The target is an SRPBCC family protein from Georgenia yuyongxinii.

Target sequence: MAPQPSGALARTPSGLDLILVREFASPPAQVWATLTESARTVKWFGSWTGTPGTGGVVRVRMVHEEGEHETTARIDACEPPKHLAVTTGEEAGGWRLEMFLVDSGDGGTILRFVHHLPADAPVADTGVGWDFYLDNFAAAHEDRPLVMWDDYYPALLPYYEALAEQA

Starting binder sequence: KRPFSMMHALQLISNIIKVIRRLENKEDVTDQDKEDIEYLEEMLEKAKEAKENKDAEEINELFKELRELVRSR

Backbone model:
């Protein structure tokens, strides 16, 4: 199945929000486990250790990039099963990320992923990257094979390049 | 005139590494693939240096080079 780009941009007073949405048949608590439990995050993103919960600091080991690279992230908000906000360390780009899990009303979950970007951010590659990682999140959650980055890059770039031009 | 973005630099480095891995993992690596890997390894070192030097213009140029290489294959 060919990947479909899904991101949207919203201009903010401080920059741009890159917003991606995914839907799941599982209740929010189950999606939250895939999002936050290290034994599960290692399948789609990487493992982590440290102090969970609002105000905590975690160390993230990204297994799908270099396998040996660790970075830090501060937990800005952790409200299980509905809201996680993190800021990665400056050495990792200071990425400001929020994830919202909303009950879809039929037993499922809507995941709203927001990357708070500066106004001059590189939207094209960032958007492709998050489509890839969020599709892997869904694959891991549903115990399906991971998607292949080769199907996303460069195929999805034109979509995000067009969004950046409008912004 | 674009300000330096650590996020942009890290994305470039990640993308270069992924393209190298794509080529290295092919079942039948061609001579062109080997040449491309060498070029990409040089690009990776330039990207790391540009990141260290906070050289936004070089980061932007390297993104363009990477996209051109991948689109032409």
């Amino acid at each position: 199945m060919a990947p479909q780009p899904s991101g949207a941009l919203a201009r903010t007073p401080s920059g741009l929000d890159l917003i991606l949405v995914r839907e799941f048949a599982s209740p929010p608590a189950q999606v939250w486990a895939t999002l936050t439990e290290s034994a599960r995050t290692v399948k789609w993103f990487g493992s982590w250790t440290g102090t969970p919960g609002t105000g905590g600091v975690v160390r993230v080991r990204m297994v799908h990039e270099e396998g040996e690279h660790e970075t830090t992230a501060r937990i800005d908000a952790c409200e299980p099963p509905k809201h996680l906000a993190v800021t990665t360390g400056e050495e990792a780009g200071g990425w400001r990320l929020e994830m919202f899990l909303v009950d879809s009303g039929d037993g499922g979950t809507i995941l709203r992923f927001v990357h708070h970007l500066p106004a001059d951010a590189p939207v094209a590659d960032t958007g492709v990257g998050w489509d890839f990682y969020l599709d892997n999140f869904a694959a891991a959650h549903e115990d399906r094979p991971l998607v292949m980055w080769d199907d996303y890059y460069p195929a999805l770039l034109p979509y995000y390049e067009a969004l950046a031009e409008q912004a | 005139k674009r300000p330096f973005s650590m996020m942009h630099a890290l994305q470039l480095i990640s993308n270069i590494i992924k393209v190298i891995r794509r080529l290295e993992n092919k079942e039948d690596v061609t001579d062109q693939d080997k040449e491309d890997i060498e070029y990409l390894e040089e690009m990776l070192e330039k990207a790391k240096e540009a990141k260290e030097n906070k050289d936004a213009e070089e980061i932007n140029e390297l993104f363009k080079e990477l996209r051109e290489l991948v689109r032409s294959r």

All structures and binding effects described here were computed, and none was measured.

## Design 1: Q11M

Q11, in the binder's first helix, had no assignable partners because the starting binder could not be placed reliably on the target. Methionine there gave a predicted loss. The placement stayed uncertain, so no contact explains the result.

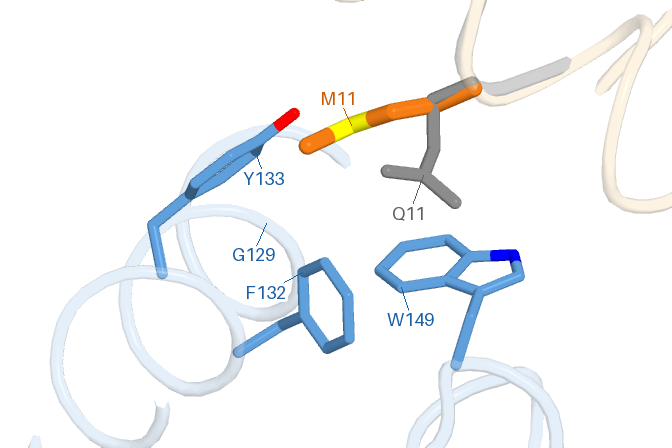
Q11M near target F132, Y133 and W149, with the old binder laid onto the new pose; the old side chain is gray, the new one orange and target residues blue. Only one of the repeated predictions is pictured each time, with dashes for its possible hydrogen bonds; the text follows the consensus of the predictions, so the two can differ.

## Design 2: S14R + R21N

These substitutions moved an arginine along helix 1 of the starting binder, where neither position had known contacts. The modelled interaction got weaker. With the pose still undefined, neither change could be singled out.

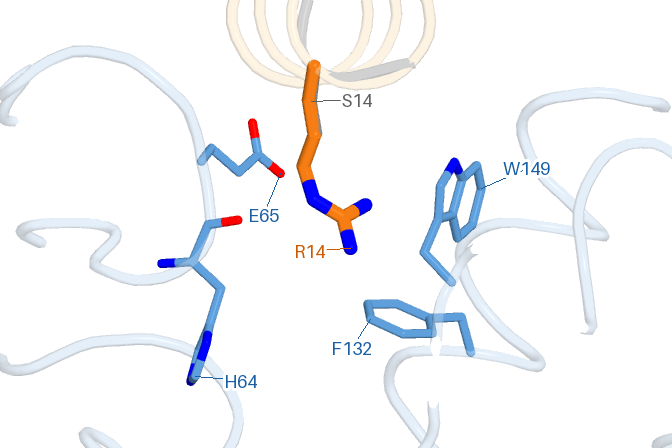
S14R near target H64, E65 and W149, with the old binder laid onto the new pose.

## Design 3: S5N + H8W

S5 lay in the binder's N-terminal loop and H8 in helix 1, both without established partners. Together the substitutions brought a large predicted gain and a well-defined pose, and this became the working design. N5 hydrogen-bonded to the backbone of target G93, while W8 settled against target W95, H115, L117, P122 and T126. The broad indole plausibly anchored the helix in this largely nonpolar patch, although neither substitution was tried alone.

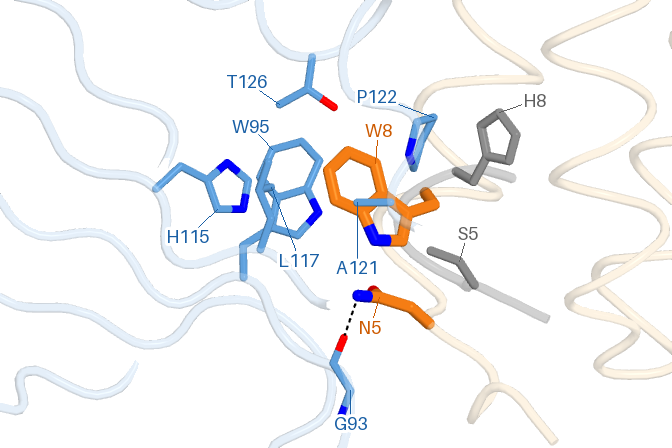
S5N + H8W with target G93, W95, H115, L117, P122 and T126.

## Design 4: K18E + F63Y

Binder K18, in helix 1, donated a hydrogen bond to the backbone of target H64, formed a salt bridge with E65 and lay against E66 and W149. Binder F63, in helix 3, rested on target P122 and D125. The pair was expected to reduce affinity sharply. The binder adopted a different pose, with E18 only grazing target G93 and Y63 hydrogen-bonding to target T71. Charge reversal beside an acidic loop is a likely cause, but the tyrosine may have contributed.

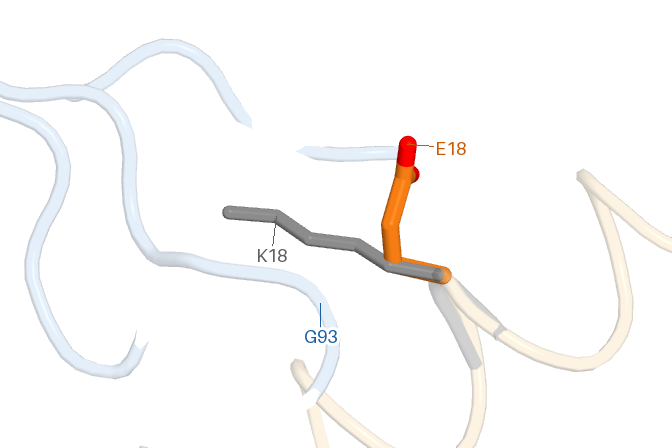
K18E and target G93, with the old binder laid onto the new pose.

## Design 5: Q11E

In the working design, binder Q11 hydrogen-bonded to target E65. Glutamate produced a large predicted loss, and the binder could no longer be placed with confidence. Although similar in shape to glutamine, it lacks the amide donor and would probably repel E65.

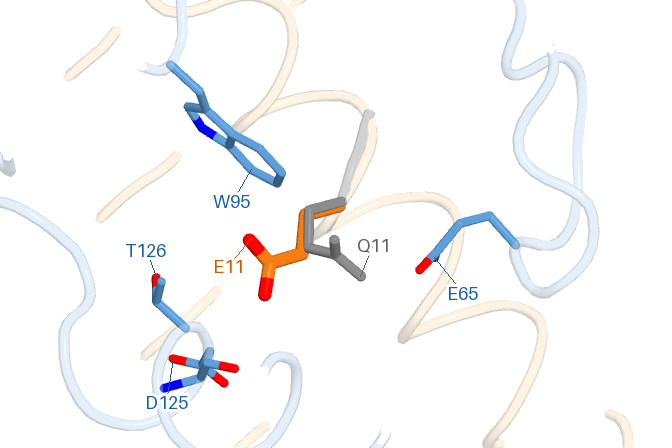
Q11E laid onto the earlier pose, near target E65, W95, D125 and T126.

## Design 6: F4Y

F4, in the binder's N-terminal loop, only brushed target G93. With tyrosine the modelled interaction got stronger, and the substitution was kept. Y4 itself made just a glancing contact with target A92, but binder N5 now reached target G94 and binder W8 reached target A121. The benefit may have come from a small resettling of these neighbours.

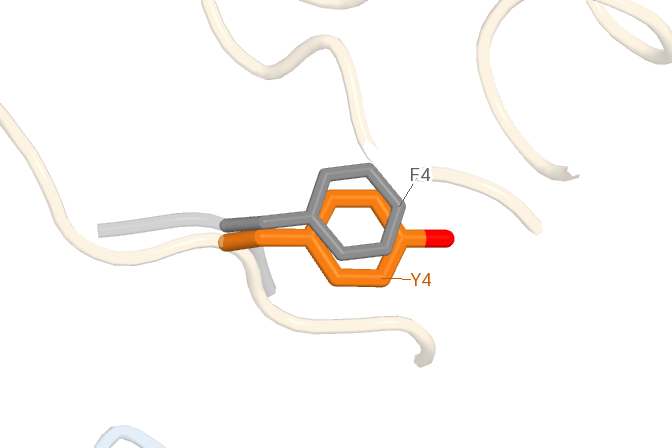
F4Y, with no target residue close enough to be drawn.

## Design 7: N5F

Binder N5 lay against target G93 and G94, hydrogen-bonding to the G93 backbone. Phenylalanine was expected to reduce affinity greatly, and it left no dependable pose. A bulky ring cannot supply that bond and may fit poorly so close to the target's main chain.

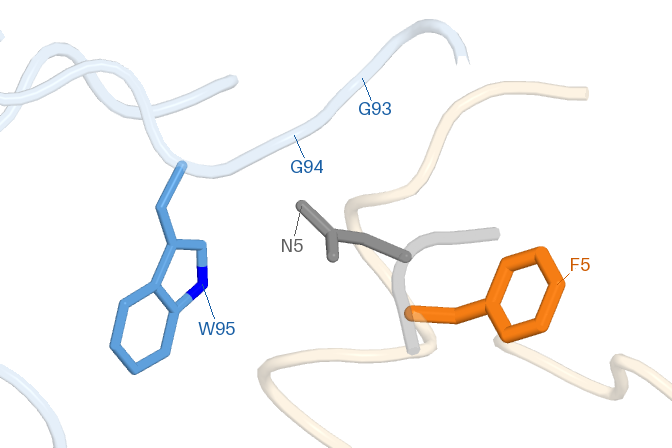
N5F laid onto the earlier pose, beside target G93, G94 and W95.

## Design 8: R71L

R71, near the end of the binder's third helix, formed a salt bridge with target E161. Leucine gave a predicted gain and joined the working design. It lay against target L157 and P158, suggesting that nonpolar contact was worth more here than a probably exposed ion pair.

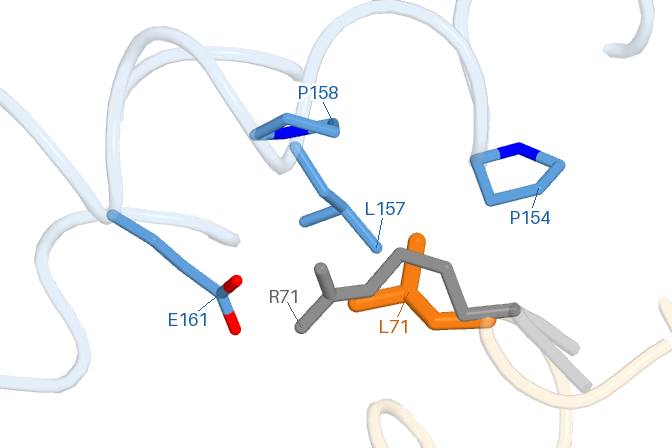
R71L with target P154, L157, P158 and E161.

## Design 9: R67L

One helical turn earlier, binder R67 formed salt bridges with target D125 and E161 and also touched L157. The same exchange here caused a large predicted loss. The pose became uncertain, presumably because leucine could not pair with the flanking carboxylates.

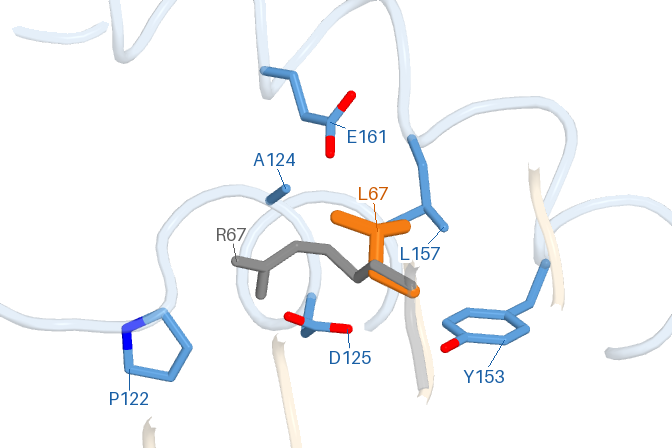
R67L laid onto the earlier pose, near target D125, L157 and E161.

## Design 10: L66W

Binder L66, in helix 3, rested against target Y153. The modelled interaction got much weaker with tryptophan, and no reliable placement emerged. The indole may have been too large for the space that leucine filled.

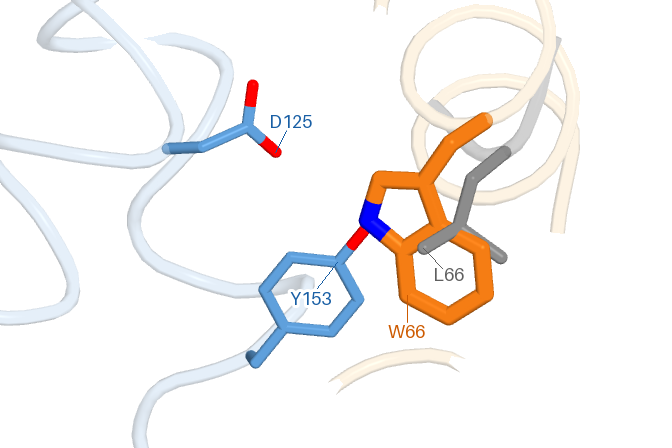
L66W laid onto the earlier pose, near target D125 and Y153.

## Design 11: N60L

N60, also in the binder's third helix, made only marginal contact with target D120 and P122. Leucine was expected to enhance affinity and was carried forward. It sat against P122, whose nonpolar ring probably suits a hydrocarbon side chain better than an amide.

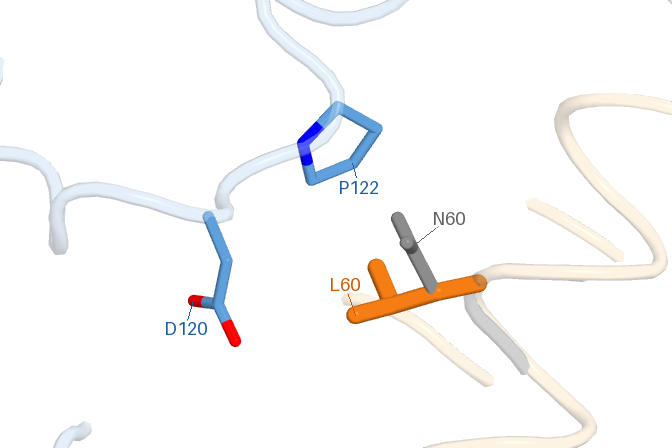
N60L with target D120 and P122.

## Design 12: K18Y + K51S

Binder K18 bonded to the backbone of target H64 and touched E66 and W149, while binder K51, in helix 2, paired with target E68. Replacing both led to a large predicted loss. Y18 lay against target W149, D150 and Y153 and hydrogen-bonded to D150, but S51 found no stable partner. Binder R21 gained a salt bridge to target E65, while binder Q11 lost its bond to that residue. Removing both charges probably loosened the hold on the acidic loop, though their shares cannot be separated.

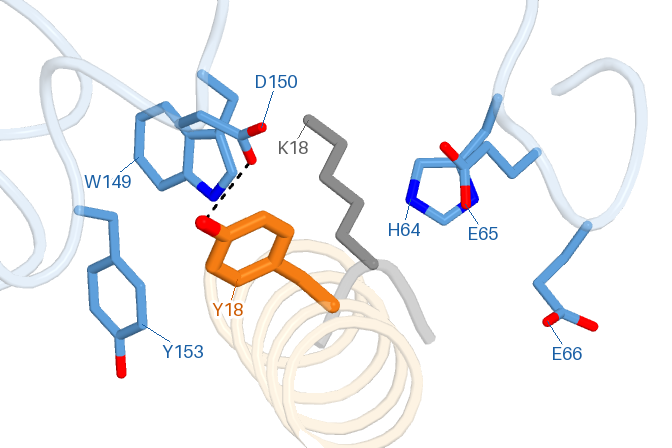
K18Y with target H64, E65, E66, W149, D150 and Y153.

## Design 13: K18W

This substitution changed binder K18 alone, at its position between the target's H64–E66 loop and W149. Again the modelled interaction got much weaker. W18 hydrogen-bonded to target E65 and touched W149 and D150, but binder Q11 and S14 both lost their bonds to E65. Every replacement of K18 gave up the H64 backbone bond, which suggests that a slender, positive donor suits this site.

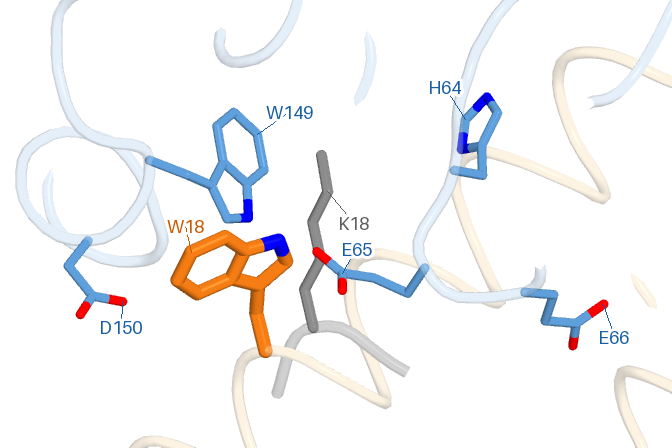
K18W with target H64, E65, E66, W149 and D150.

## Design 14: R67D

Aspartate replaced the binder arginine that bridged target D125 and E161. A large predicted loss followed, with no trustworthy pose. A negative charge between these carboxylates would likely turn attraction into repulsion.

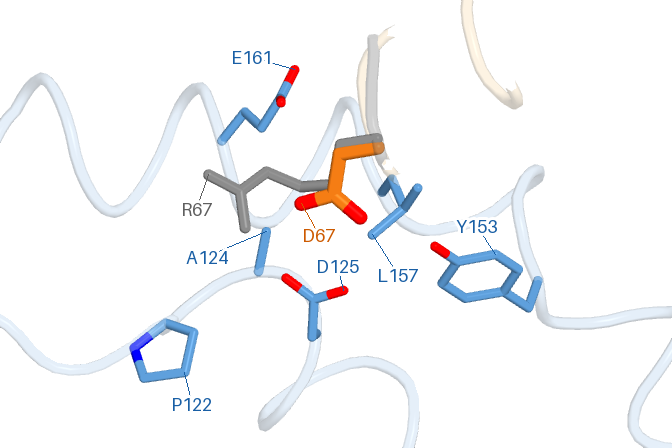
R67D laid onto the earlier pose, near target D125, L157 and E161.

## Design 15: S14P

Binder S14, midway along helix 1, hydrogen-bonded to target E65 and to the backbone of E66. Proline was expected to reduce affinity considerably. It still touched both residues but bonded to neither. Binder Q11 switched from target E65 to the D125 backbone, and binder K18 traded the target's H64 backbone for a salt bridge with E65. Loss of the hydroxyl, perhaps with distortion of the helix, probably disturbed this network.

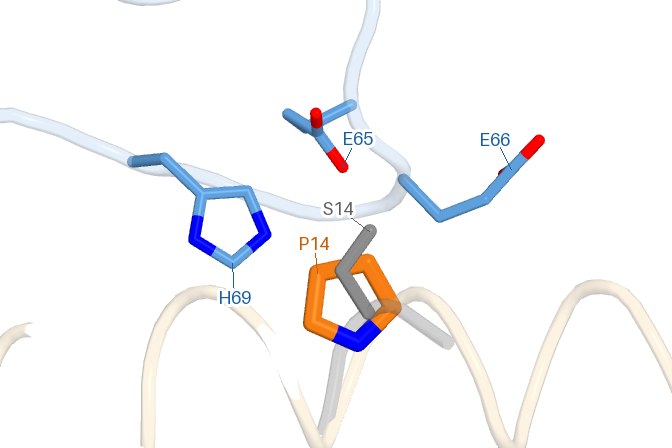
S14P with target E65, E66 and H69.

## Design 16: M7S

Binder M7, in helix 1, nestled among target M62, T71, T88, G89 and W95. With serine, predicted affinity was essentially unchanged, and the working design retained methionine. S7 hydrogen-bonded to T88 and still touched W95. Elsewhere, binder K18 gained a salt bridge to target E65 and binder K51 lost its bridge to target E68. The new hydrogen bond may have offset the lost packing.

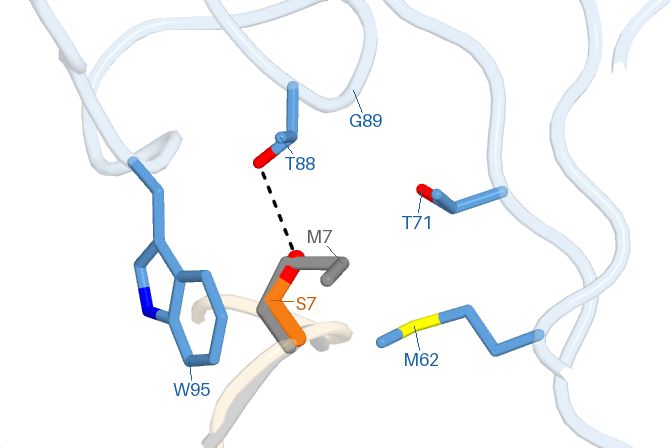
M7S with target M62, T71, T88, G89 and W95.

## Design 17: R67Y

Tyrosine took the place of binder R67, the partner of target D125, L157 and E161. The result was a large predicted loss. Y67 lay against L157 and E161 but formed no salt bridges, and binder Q11 lost its bond to target E65. Together with the leucine and aspartate results, this suggests that the site needs positive charge more than bulk.

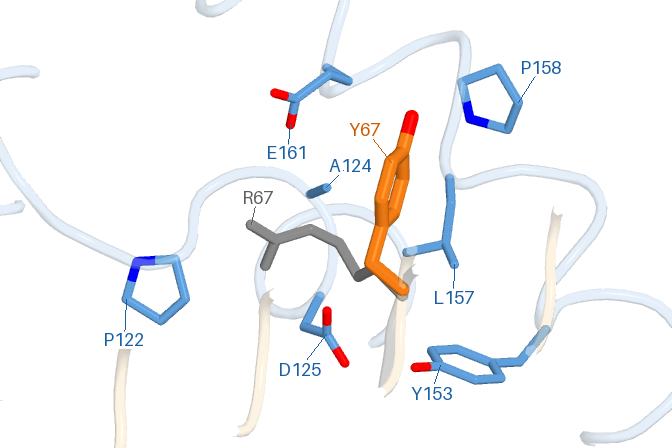
R67Y with target D125, L157, P158 and E161.

## What the predictions favor

The best design overall was design 11, carrying F4Y + S5N + H8W + N60L + R71L. It had a confidently modelled interface and a large predicted gain over the start.

Final binder sequence: KRPYNMMWALQLISNIIKVIRRLENKEDVTDQDKEDIEYLEEMLEKAKEAKENKDAEEILELFKELRELVLSR

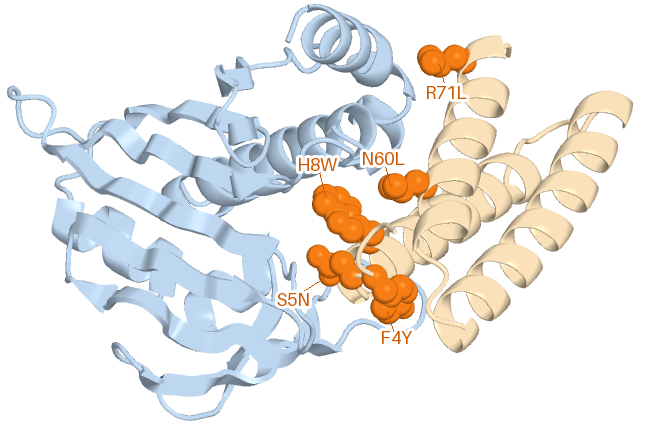
The final complex, with the target pale blue, the binder pale orange and side chains that differ from the start as orange spheres.

The predictions favor a binder that engages this target mainly through helices 1 and 3. Near the N-terminus, they favor tryptophan at binder position 8 against the target's W95, L117 and P122 patch, together with asparagine at 5 for the target's G93 backbone. Tyrosine was preferred to phenylalanine at binder position 4, while 7 accepted methionine or serine.

The target's acidic H64–E68 loop appears to want hydrogen-bond donors and positive charge, supplied by binder Q11, S14 and K18. On helix 3, the predictions favor arginine at 67 between target D125 and E161, and leucines at 60, 66 and 71 against target P122, Y153 and L157/P158, respectively.

They disfavor acidic residues facing the target's carboxylates, large aromatics at binder positions 5, 18, 66 and 67, and proline at 14. Trading a charge for a nonpolar contact was favored at binder position 71, but not at 67, where the arginine joined separate parts of the target.